A tryptophan gives this site its character: it ends a short run of loop and offers a broad aromatic surface beside leucines and prolines, with an acidic residue on either side of that greasy middle. The target is a thioesterase domain-containing protein from Penicillium, and the sequence shown may be only one domain of it. The binder is a nanobody, a single antibody domain that reaches its target mostly through three loops, CDR1, CDR2 and CDR3. The structures are models, and every outcome reflects how good the interface is predicted to be, with no experiment behind it.

Target sequence: MMNSLLQGYRPTFKPHPLGREAESLLLLSPAQQMCYYNGKLFGGYIALLMDRIIADCCKPAVTAYLNTSYLQSVPPTAPILLRAWPDRVEGRKIFLKGSLQIPGKASQDWIEAVKTEALFIGPKDPE
Starting nanobody: DVQLQASGGGSVQAGGSLRLSCVASQNISDFRWMGWYRQVPGSQRERVALIIGDFTQYAGSVEGRFTISRDNAKNSIYLQMNNLKPEDSAVYYCRAVLDGDYWGQGTQVTVSS

A model of the two together, with the target as the first chain:
Amino acid sequence: MMNSLLQGYRPTFKPHPLGREAESLLLLSPAQQMCYYNGKLFGGYIALLMDRIIADCCKPAVTAYLNTSYLQSVPPTAPILLRAWPDRVEGRKIFLKGSLQIPGKASQDWIEAVKTEALFIGPKDPE
Amino acid sequence: DVQLQASGGGSVQAGGSLRLSCVASQNISDFRWMGWYRQVPGSQRERVALIIGDFTQYAGSVEGRFTISRDNAKNSIYLQMNNLKPEDSAVYYCRAVLDGDYWGQGTQVTVSS
């Protein structure tokens, strides 16, 4: 069930001129530490997390596309900082950006391991 | 309102030890995460140590020498600094993250050769 895949997912929100930004810090449980390749968090699961944080910026809009760039591998035991924010709105089209960050090892605070550019579509008739 | 008070800085010879403390005005279990940062004049603050629940991580330059810890009963985190080097001299700040960033006032650490 989706709830077990999102254990520990607890978004917080900040106002944004185009709506809201979302952020969630995750420490994955052992059951969530999915690896297709040893030592690297499964890319499909990463895409699930990115879709969720982005959707929380713009509910009830639905996903049209997620263009996800995997900039470096994500260790399954690393804390994951998910962020999403709207980029622009054109009618029902809501363009969003997402980021998955992990702690930096050198002097960097957090480094971006994954970035997503997304399009979500708002409802035709507001309810 | 969240308040953080850092203390424990001072002057020490190279090879010595110091323990920094950071006391929060509320339960530290409420924070999403906390950390210790340091800054020398003219540079950006750099993260020295991170604590999220039981997870800890250190900057490479201090790993093996510094230890971050927490005491929920005292609403505090600590930074035990051993085998100090002159390059560890800086103002040390604690940080707590909840709905925003909260920073302590800083405590000076000076390590003489």

Numbering is sequential along each chain shown, so the nanobody positions do not follow an antibody scheme.

The tryptophan is the target's Trp110. Near it lie Leu25, Leu27, Pro79 and Pro103, while the target's Glu23 and Asp109 supply negative charge. In the starting design, binder Trp33 in CDR1 rests against Leu25 and Trp110. From CDR2, Leu50 covers Pro103, Ile52 covers Leu25, Leu27 and Pro79, and Phe55 covers Leu27 and Pro79. Arg32 in CDR1 forms a salt bridge with Glu23. At the other acid, Arg47 in the framework and Arg95 in CDR3 both form salt bridges with Asp109, and framework Tyr37 adds a hydrogen bond to it. This design is the first current lead.

The first mutant carries p.Leu50Asn, in CDR2. It ranks far lower than the current lead, which stays in place. Leu50 lies against the target's Pro103, one greasy surface on another. With asparagine there, the model no longer settles on a trustworthy placement, so no new contacts can be read. A likely reason is that a polar amide is a poor partner for a proline.

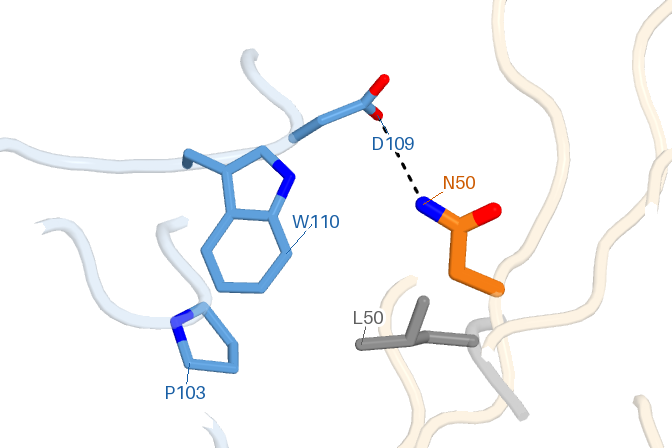
Close-up of p.Leu50Asn, with the old side chain in gray, the new one in orange and the target's Pro103, Asp109 and Trp110 in blue. These views use one predicted model apiece and draw its polar contacts as dashes; the description keeps to bonds found in a majority of the models.

Next comes p.Arg32Gln, in CDR1. The mutant is predicted to bind far more weakly, and the current lead is kept. Arg32 packs against the target's Glu23 and pairs with it through a salt bridge. Glutamine is still polar but has no charge, so that salt bridge cannot form. This probably accounts for much of the drop, although the mutant's own placement is too uncertain to show what replaces it.

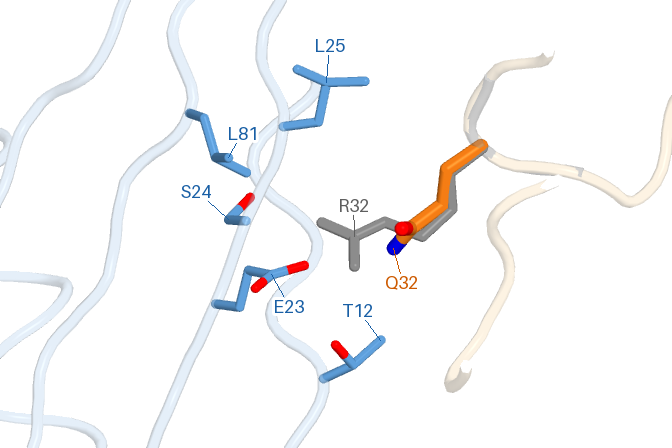
Close-up of p.Arg32Gln, laid onto the earlier design's pose, with the target's Thr12, Glu23, Ser24, Leu25 and Leu81.

The mutation p.Tyr58Glu is also in CDR2. This mutant comes out behind in the prediction, by a plain margin, and the current lead does not change. Tyr58 sits at the edge, with only a glancing contact to the target's Lys105. Glutamate carries the charge opposite to that lysine, which might look attractive on paper, yet the model has no reliable placement for the mutant. The contacts do not explain the result.

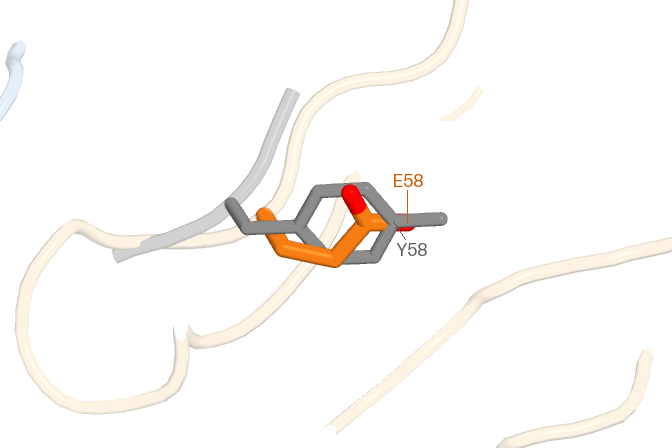
Close-up of p.Tyr58Glu, laid onto the earlier design's pose, where no target residue is close enough to be drawn.

Another mutant combines p.Ile52Val/p.Val97Arg, in CDR2 and CDR3. It ranks higher than the starting design and becomes the current lead. Val52 still covers the target's Leu25 and Pro79 but gives up Ile52's contact with Leu27. At position 97, the old valine has no steady contact with the target, whereas the new arginine forms a salt bridge with Glu23. Leu50 now also packs on Trp110. The added charge pairing is a plausible source of the gain, but the two mutations arrive together and their shares cannot be separated.

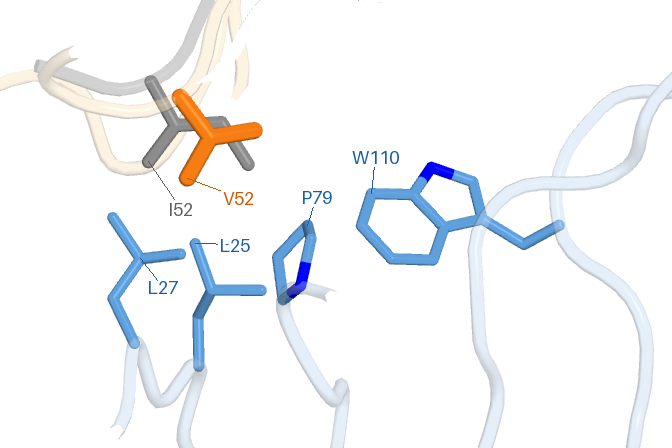
Close-up of p.Ile52Val, with the target's Leu25, Leu27, Pro79 and Trp110.

On this new lead, the next mutant carries p.Phe55Leu/p.Arg97Asn. Its predicted affinity is far lower, and both mutations are dropped. Phe55 packs on the target's Leu27 and Pro79; Leu55 instead touches Leu81. Asn97 has no steady contact where Arg97 had its salt bridge to Glu23. The whole nanobody also sits differently on the target, so a residue-by-residue comparison is of limited use. Losing an aromatic ring and a charge at once may well contribute, but neither can be blamed alone.

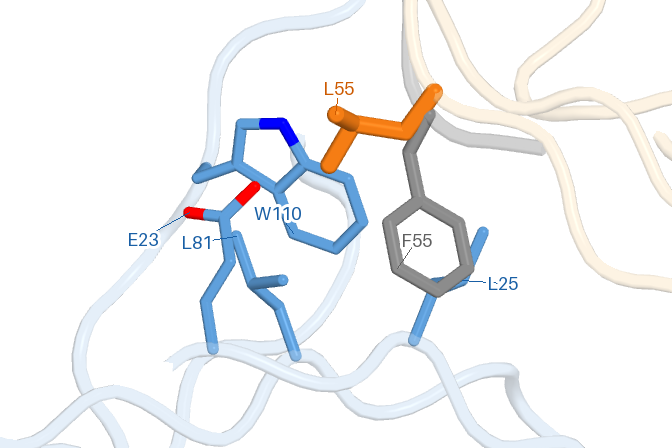
Close-up of p.Phe55Leu, with the old binder laid onto the new pose and the target's Glu23, Leu25, Leu81 and Trp110.

Then p.Arg32Pro/p.Arg97Leu changes CDR1 and CDR3 together. The mutant is predicted to bind far worse, leaving the current lead as it was. In that lead, Arg97 holds the salt bridge to the target's Glu23, while Arg32 now lies close to the target's Arg10, a neighbor of like charge. The mutant has neither arginine and no dependable placement. Removing both positive charges from beside an acid is a reasonable explanation, though the pair does not show which loss matters more.

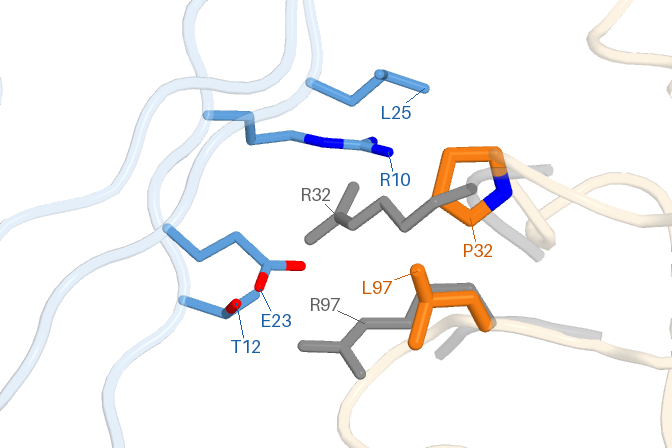
Close-up of p.Arg32Pro/p.Arg97Leu, laid onto the earlier design's pose, with the target's Arg10, Thr12, Glu23 and Leu25.

The mutation p.Arg32Lys keeps the positive charge in CDR1 but changes the side chain that carries it. This mutant comes out ahead in the prediction and becomes the current lead. Arg32 had been left near the target's Arg10. Lys32 forms a salt bridge with Glu23, hydrogen-bonds to that residue's backbone and to Thr12, and packs on Thr12 and Leu25. The slimmer lysine probably fits better here beside Arg97, with its charge directed to the acid.

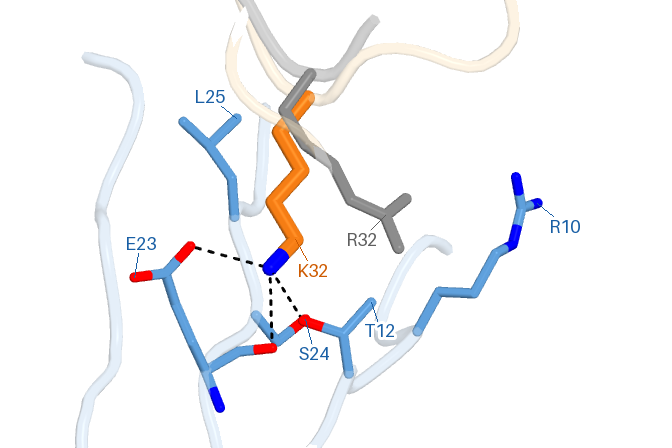
Close-up of p.Arg32Lys, with the target's Arg10, Thr12, Glu23, Ser24 and Leu25.

In CDR3, p.Arg95Lys makes a similar exchange at the other acid. The mutant ranks level with the current lead, so the arginine stays. Arg95 forms a salt bridge with the target's Asp109, and Lys95 forms one too. The likely reading is that this spot needs a positive charge and is less particular about which residue brings it.

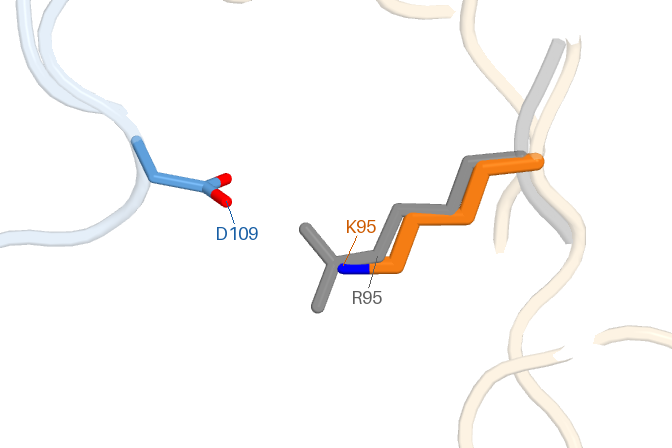
Close-up of p.Arg95Lys, with the target's Asp109.

Back at position 97, p.Arg97Ile is the only change. The mutant is predicted to bind far more weakly and is not carried forward. Arg97 has a mixed setting: it pairs with the target's Glu23 but also lies near Lys14 and Arg83, both positively charged. Isoleucine would escape that repulsion, yet it cannot form the salt bridge, and the model finds no firm placement for it. The lost pairing with Glu23 seems to outweigh any relief.

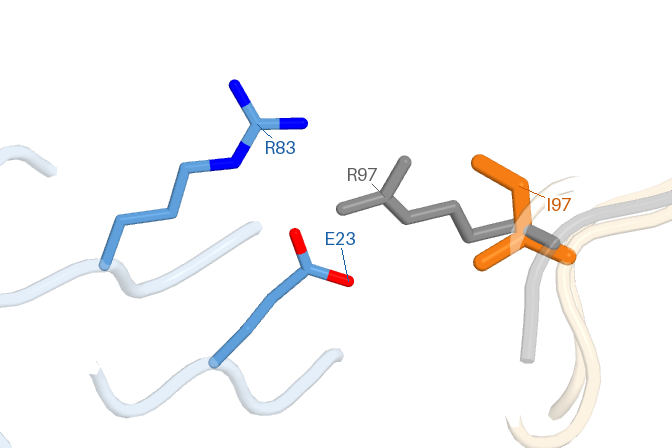
Close-up of p.Arg97Ile, laid onto the earlier design's pose, with the target's Glu23 and Arg83.

The next mutant has p.Ala59Ile, near the end of CDR2. Predicted affinity is essentially unchanged, and the current lead keeps its alanine. Ala59 just grazes the target's Ala106, and Ile59 does no more than that. A larger greasy side chain that finds no new surface would be expected to add little.

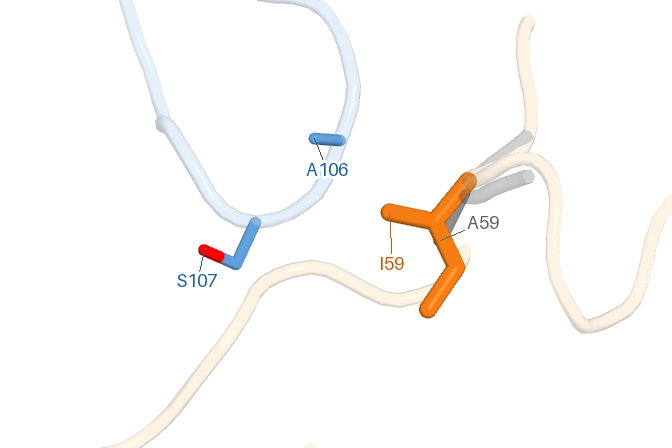
Close-up of p.Ala59Ile, with the target's Ala106 and Ser107.

In CDR3, p.Leu98Phe gives another near tie, and the current lead remains. Leu98 lightly touches the target's Thr12 and Glu23. Phe98 packs more firmly on Thr12, but that does not lift the ranking. Perhaps a small, partly polar threonine offers an aromatic ring too little to hold.

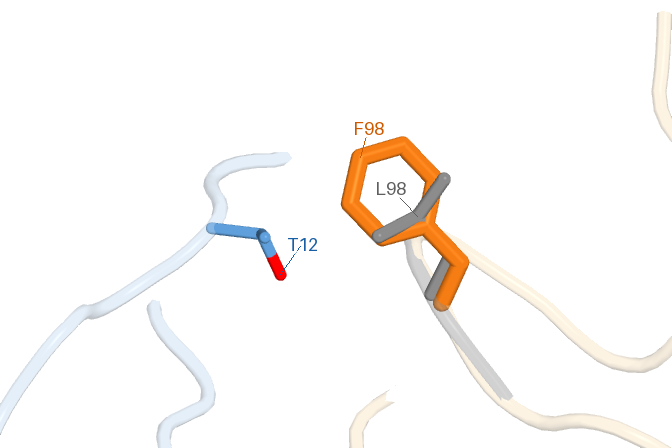
Close-up of p.Leu98Phe, with the target's Thr12.

The mutant p.Val52Thr/p.Asp99Leu alters CDR2 and CDR3 at once. It ranks far lower, and neither mutation is kept. Val52 packs on the target's Pro79; Thr52 packs on Pro79 and Leu25. Asp99 had only light contact with Thr12 and Lys14, while Leu99 packs on Thr12. So both new side chains touch the target at least as well as the old ones. Elsewhere, Lys32 loses its hydrogen bond to the backbone of Glu23, and Arg47 loses the one to the backbone of Asp109. Those polar losses may matter more than the added packing, but the pair hides which mutation causes them.

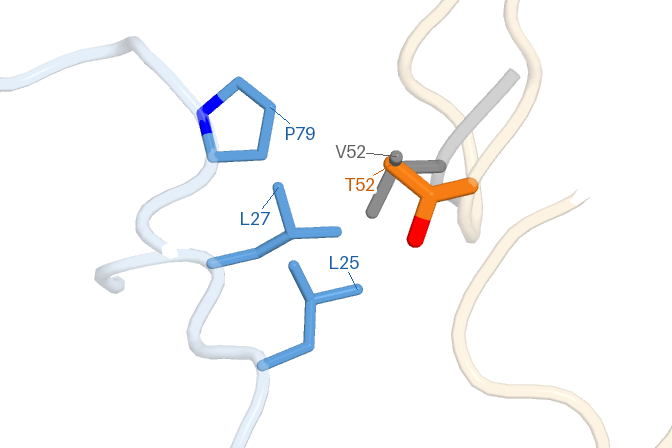
Close-up of p.Val52Thr, with the target's Leu25, Leu27 and Pro79.

The mutation p.Trp33Leu takes the tryptophan out of CDR1. The mutant comes out far behind in the prediction, and the current lead stands. Both Trp33 and Leu33 pack on the target's Leu25 and Trp110, so the list of partners is the same. Leucine is smaller and has no aromatic ring, and it probably covers less of that surface. Phe55 gains a contact with Ala78, but Lys32 loses its hold on Thr12 and its hydrogen bond to the backbone of Glu23.

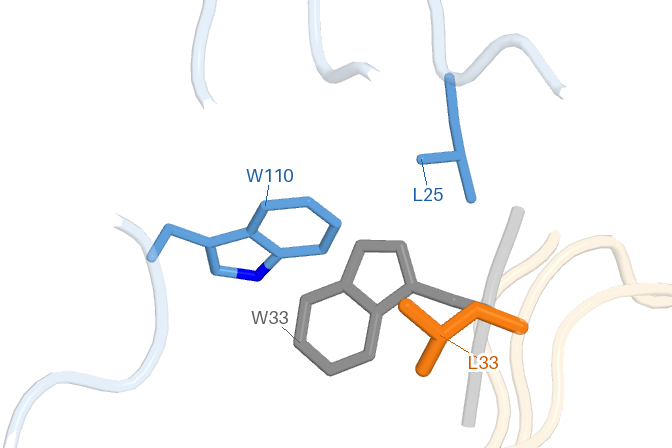
Close-up of p.Trp33Leu, with the target's Leu25 and Trp110.

At position 97 again, p.Arg97Lys preserves the charge. The mutant is predicted to bind worse, a plain loss rather than a large one, and the arginine is retained. Arg97 forms a salt bridge with the target's Glu23; Lys97 only brushes against it. Val52 picks up Leu25, but Lys32 drops its hydrogen bond to the backbone of Glu23. Positive charge alone does not seem to be enough here, perhaps because arginine's larger charged group engages the acid more readily.

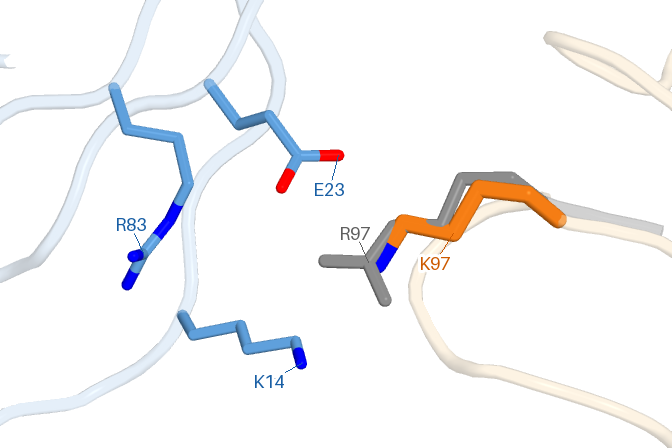
Close-up of p.Arg97Lys, with the target's Lys14, Glu23 and Arg83.

The following mutant pairs p.Ala59Leu/p.Arg97Pro. Its predicted affinity is far lower, and the current lead is unchanged. Leu59 packs on the target's Ala106, which Ala59 merely grazed. Pro97, however, has no steady contact in place of the salt bridge to Glu23, and Lys32 loses both its packing on Thr12 and its hydrogen bond to the backbone of Glu23. The small greasy gain appears not to make up for the weakened polar side, although the two mutations are not tested apart.

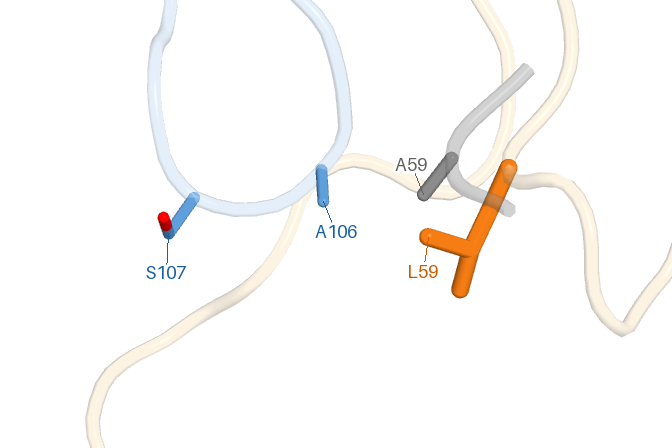
Close-up of p.Ala59Leu, with the target's Ala106 and Ser107.

With p.Lys32Arg/p.Phe55Trp, CDR1 returns to its original arginine while CDR2 gets a larger aromatic. This mutant ranks lower by a plain margin, and both mutations are left behind. Trp55 packs on the target's Leu27, Pro79 and Pro103, just as Phe55 does. Arg32 packs on Leu25 only, without Lys32's salt bridge to Glu23 or its contacts with Thr12. The lost pairing at position 32 is the more visible change, but a cost from the tryptophan cannot be excluded.

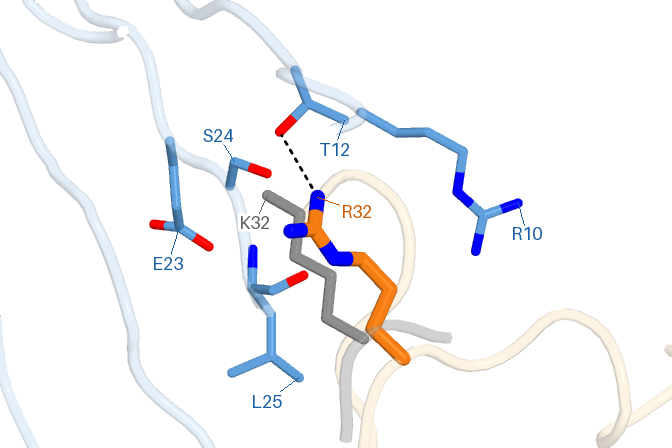
Close-up of p.Lys32Arg, with the target's Arg10, Thr12, Glu23, Ser24 and Leu25.

The mutant p.Ala59Phe/p.Asp99Gly is predicted to bind far more weakly, so the current lead holds. Phe59 lightly touches the target's Gly104, Lys105 and Ala106, where Ala59 reached only Ala106. Gly99 keeps the faint contact with Thr12 and Lys14 but no longer has a negative charge near that lysine. Tyr37 stops packing on Asp109, and Arg47 loses its hydrogen bond to the backbone of Gly104. A bulky ring near this loop may disturb those framework contacts, but the glycine could be equally responsible.

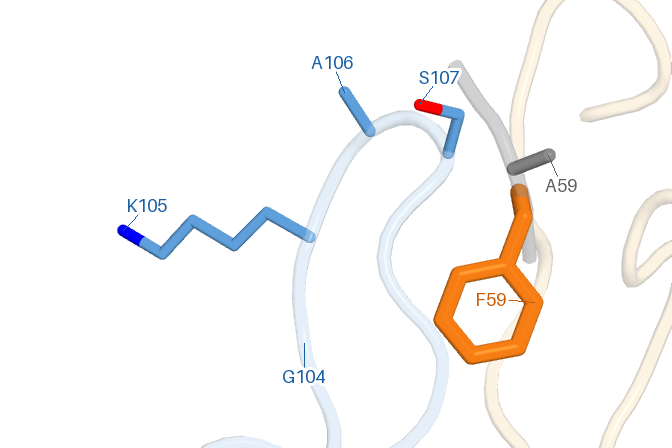
Close-up of p.Ala59Phe, with the target's Gly104, Lys105, Ala106 and Ser107.

Finally, p.Val52Met places a longer side chain in the middle of CDR2. The mutant ranks far lower, and the valine stays. Val52 packs on the target's Pro79, while Met52 spreads over Leu25, Leu26, Leu27 and Pro79. Around it, Glu46 gains a hydrogen bond to Ser107, and Arg47 gains packing on Pro103 and a backbone-to-backbone hydrogen bond with Ser107. In exchange, Lys32 loses its hydrogen bond to the backbone of Glu23, and Arg47 the one to the backbone of Asp109. The longer side chain may shift its neighbors at a net cost, but the contacts alone do not settle why the drop is so large.

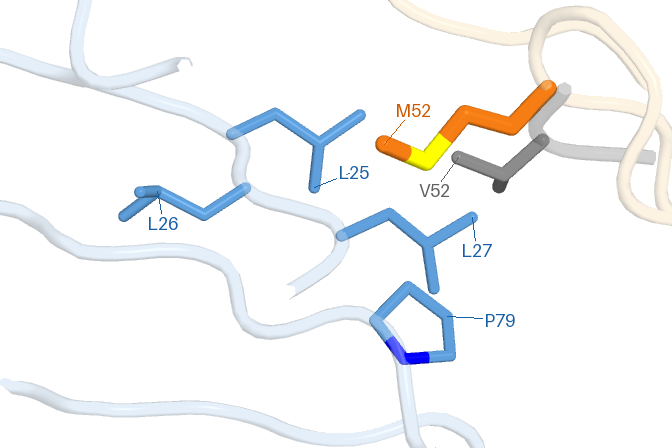
Close-up of p.Val52Met, with the target's Leu25, Leu26, Leu27 and Pro79.

The overall best is therefore the mutant that brought in p.Arg32Lys, on top of p.Ile52Val/p.Val97Arg. It ranks far higher than the starting design, and its modelled interface is a confident one.

Final nanobody: DVQLQASGGGSVQAGGSLRLSCVASQNISDFKWMGWYRQVPGSQRERVALIVGDFTQYAGSVEGRFTISRDNAKNSIYLQMNNLKPEDSAVYYCRARLDGDYWGQGTQVTVSS

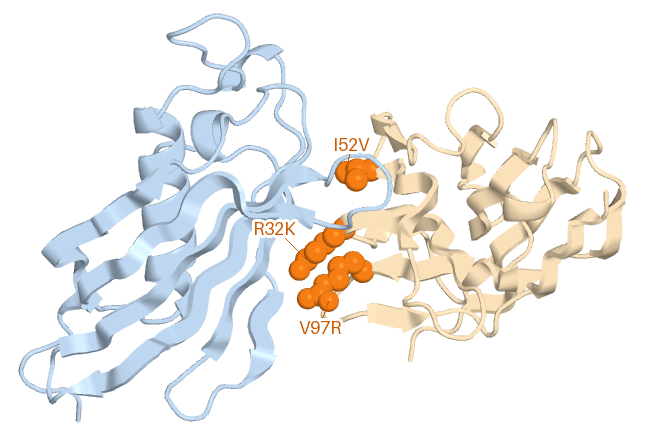
The whole final complex, with the target in pale blue, the binder in pale orange and the side chains that differ from the start as orange spheres.

For this target, the predictions favor a greasy, partly aromatic center held between two charged grips. At the center, Trp33 is the clearest requirement: leucine reaches the same target residues and still falls far behind. Position 50 wants a greasy side chain against Pro103 and Trp110, and asparagine is one to avoid. Position 52 does well with compact valine; methionine is strongly disfavored despite touching more of the target, and threonine is doubtful, having been seen only alongside another mutation. Phenylalanine is the safe choice at position 55, since leucine and tryptophan both appear in weaker mutants but never alone.

At Glu23, the predictions favor Lys32 together with Arg97. Uncharged glutamine fails at position 32. At position 97 isoleucine is far worse and even lysine falls short, so arginine is preferred there despite the nearby Lys14 and Arg83. At Asp109, position 95 needs a positive charge, and arginine and lysine serve about equally. Tyr37 and Arg47 also hold this acid in the model; neither has been varied, so keeping them is prudent rather than proven.

The edges offer less. Isoleucine at position 59 and phenylalanine at position 98 change little, while glutamate at position 58 is unfavorable. Larger side chains at position 59 and the loss of Asp99 remain open questions, because they appear only in combinations. The broader lesson is that extra contact is a poor guide by itself: a mutation that adds packing while loosening the polar contacts at Glu23 or Asp109 tends to rank lower here.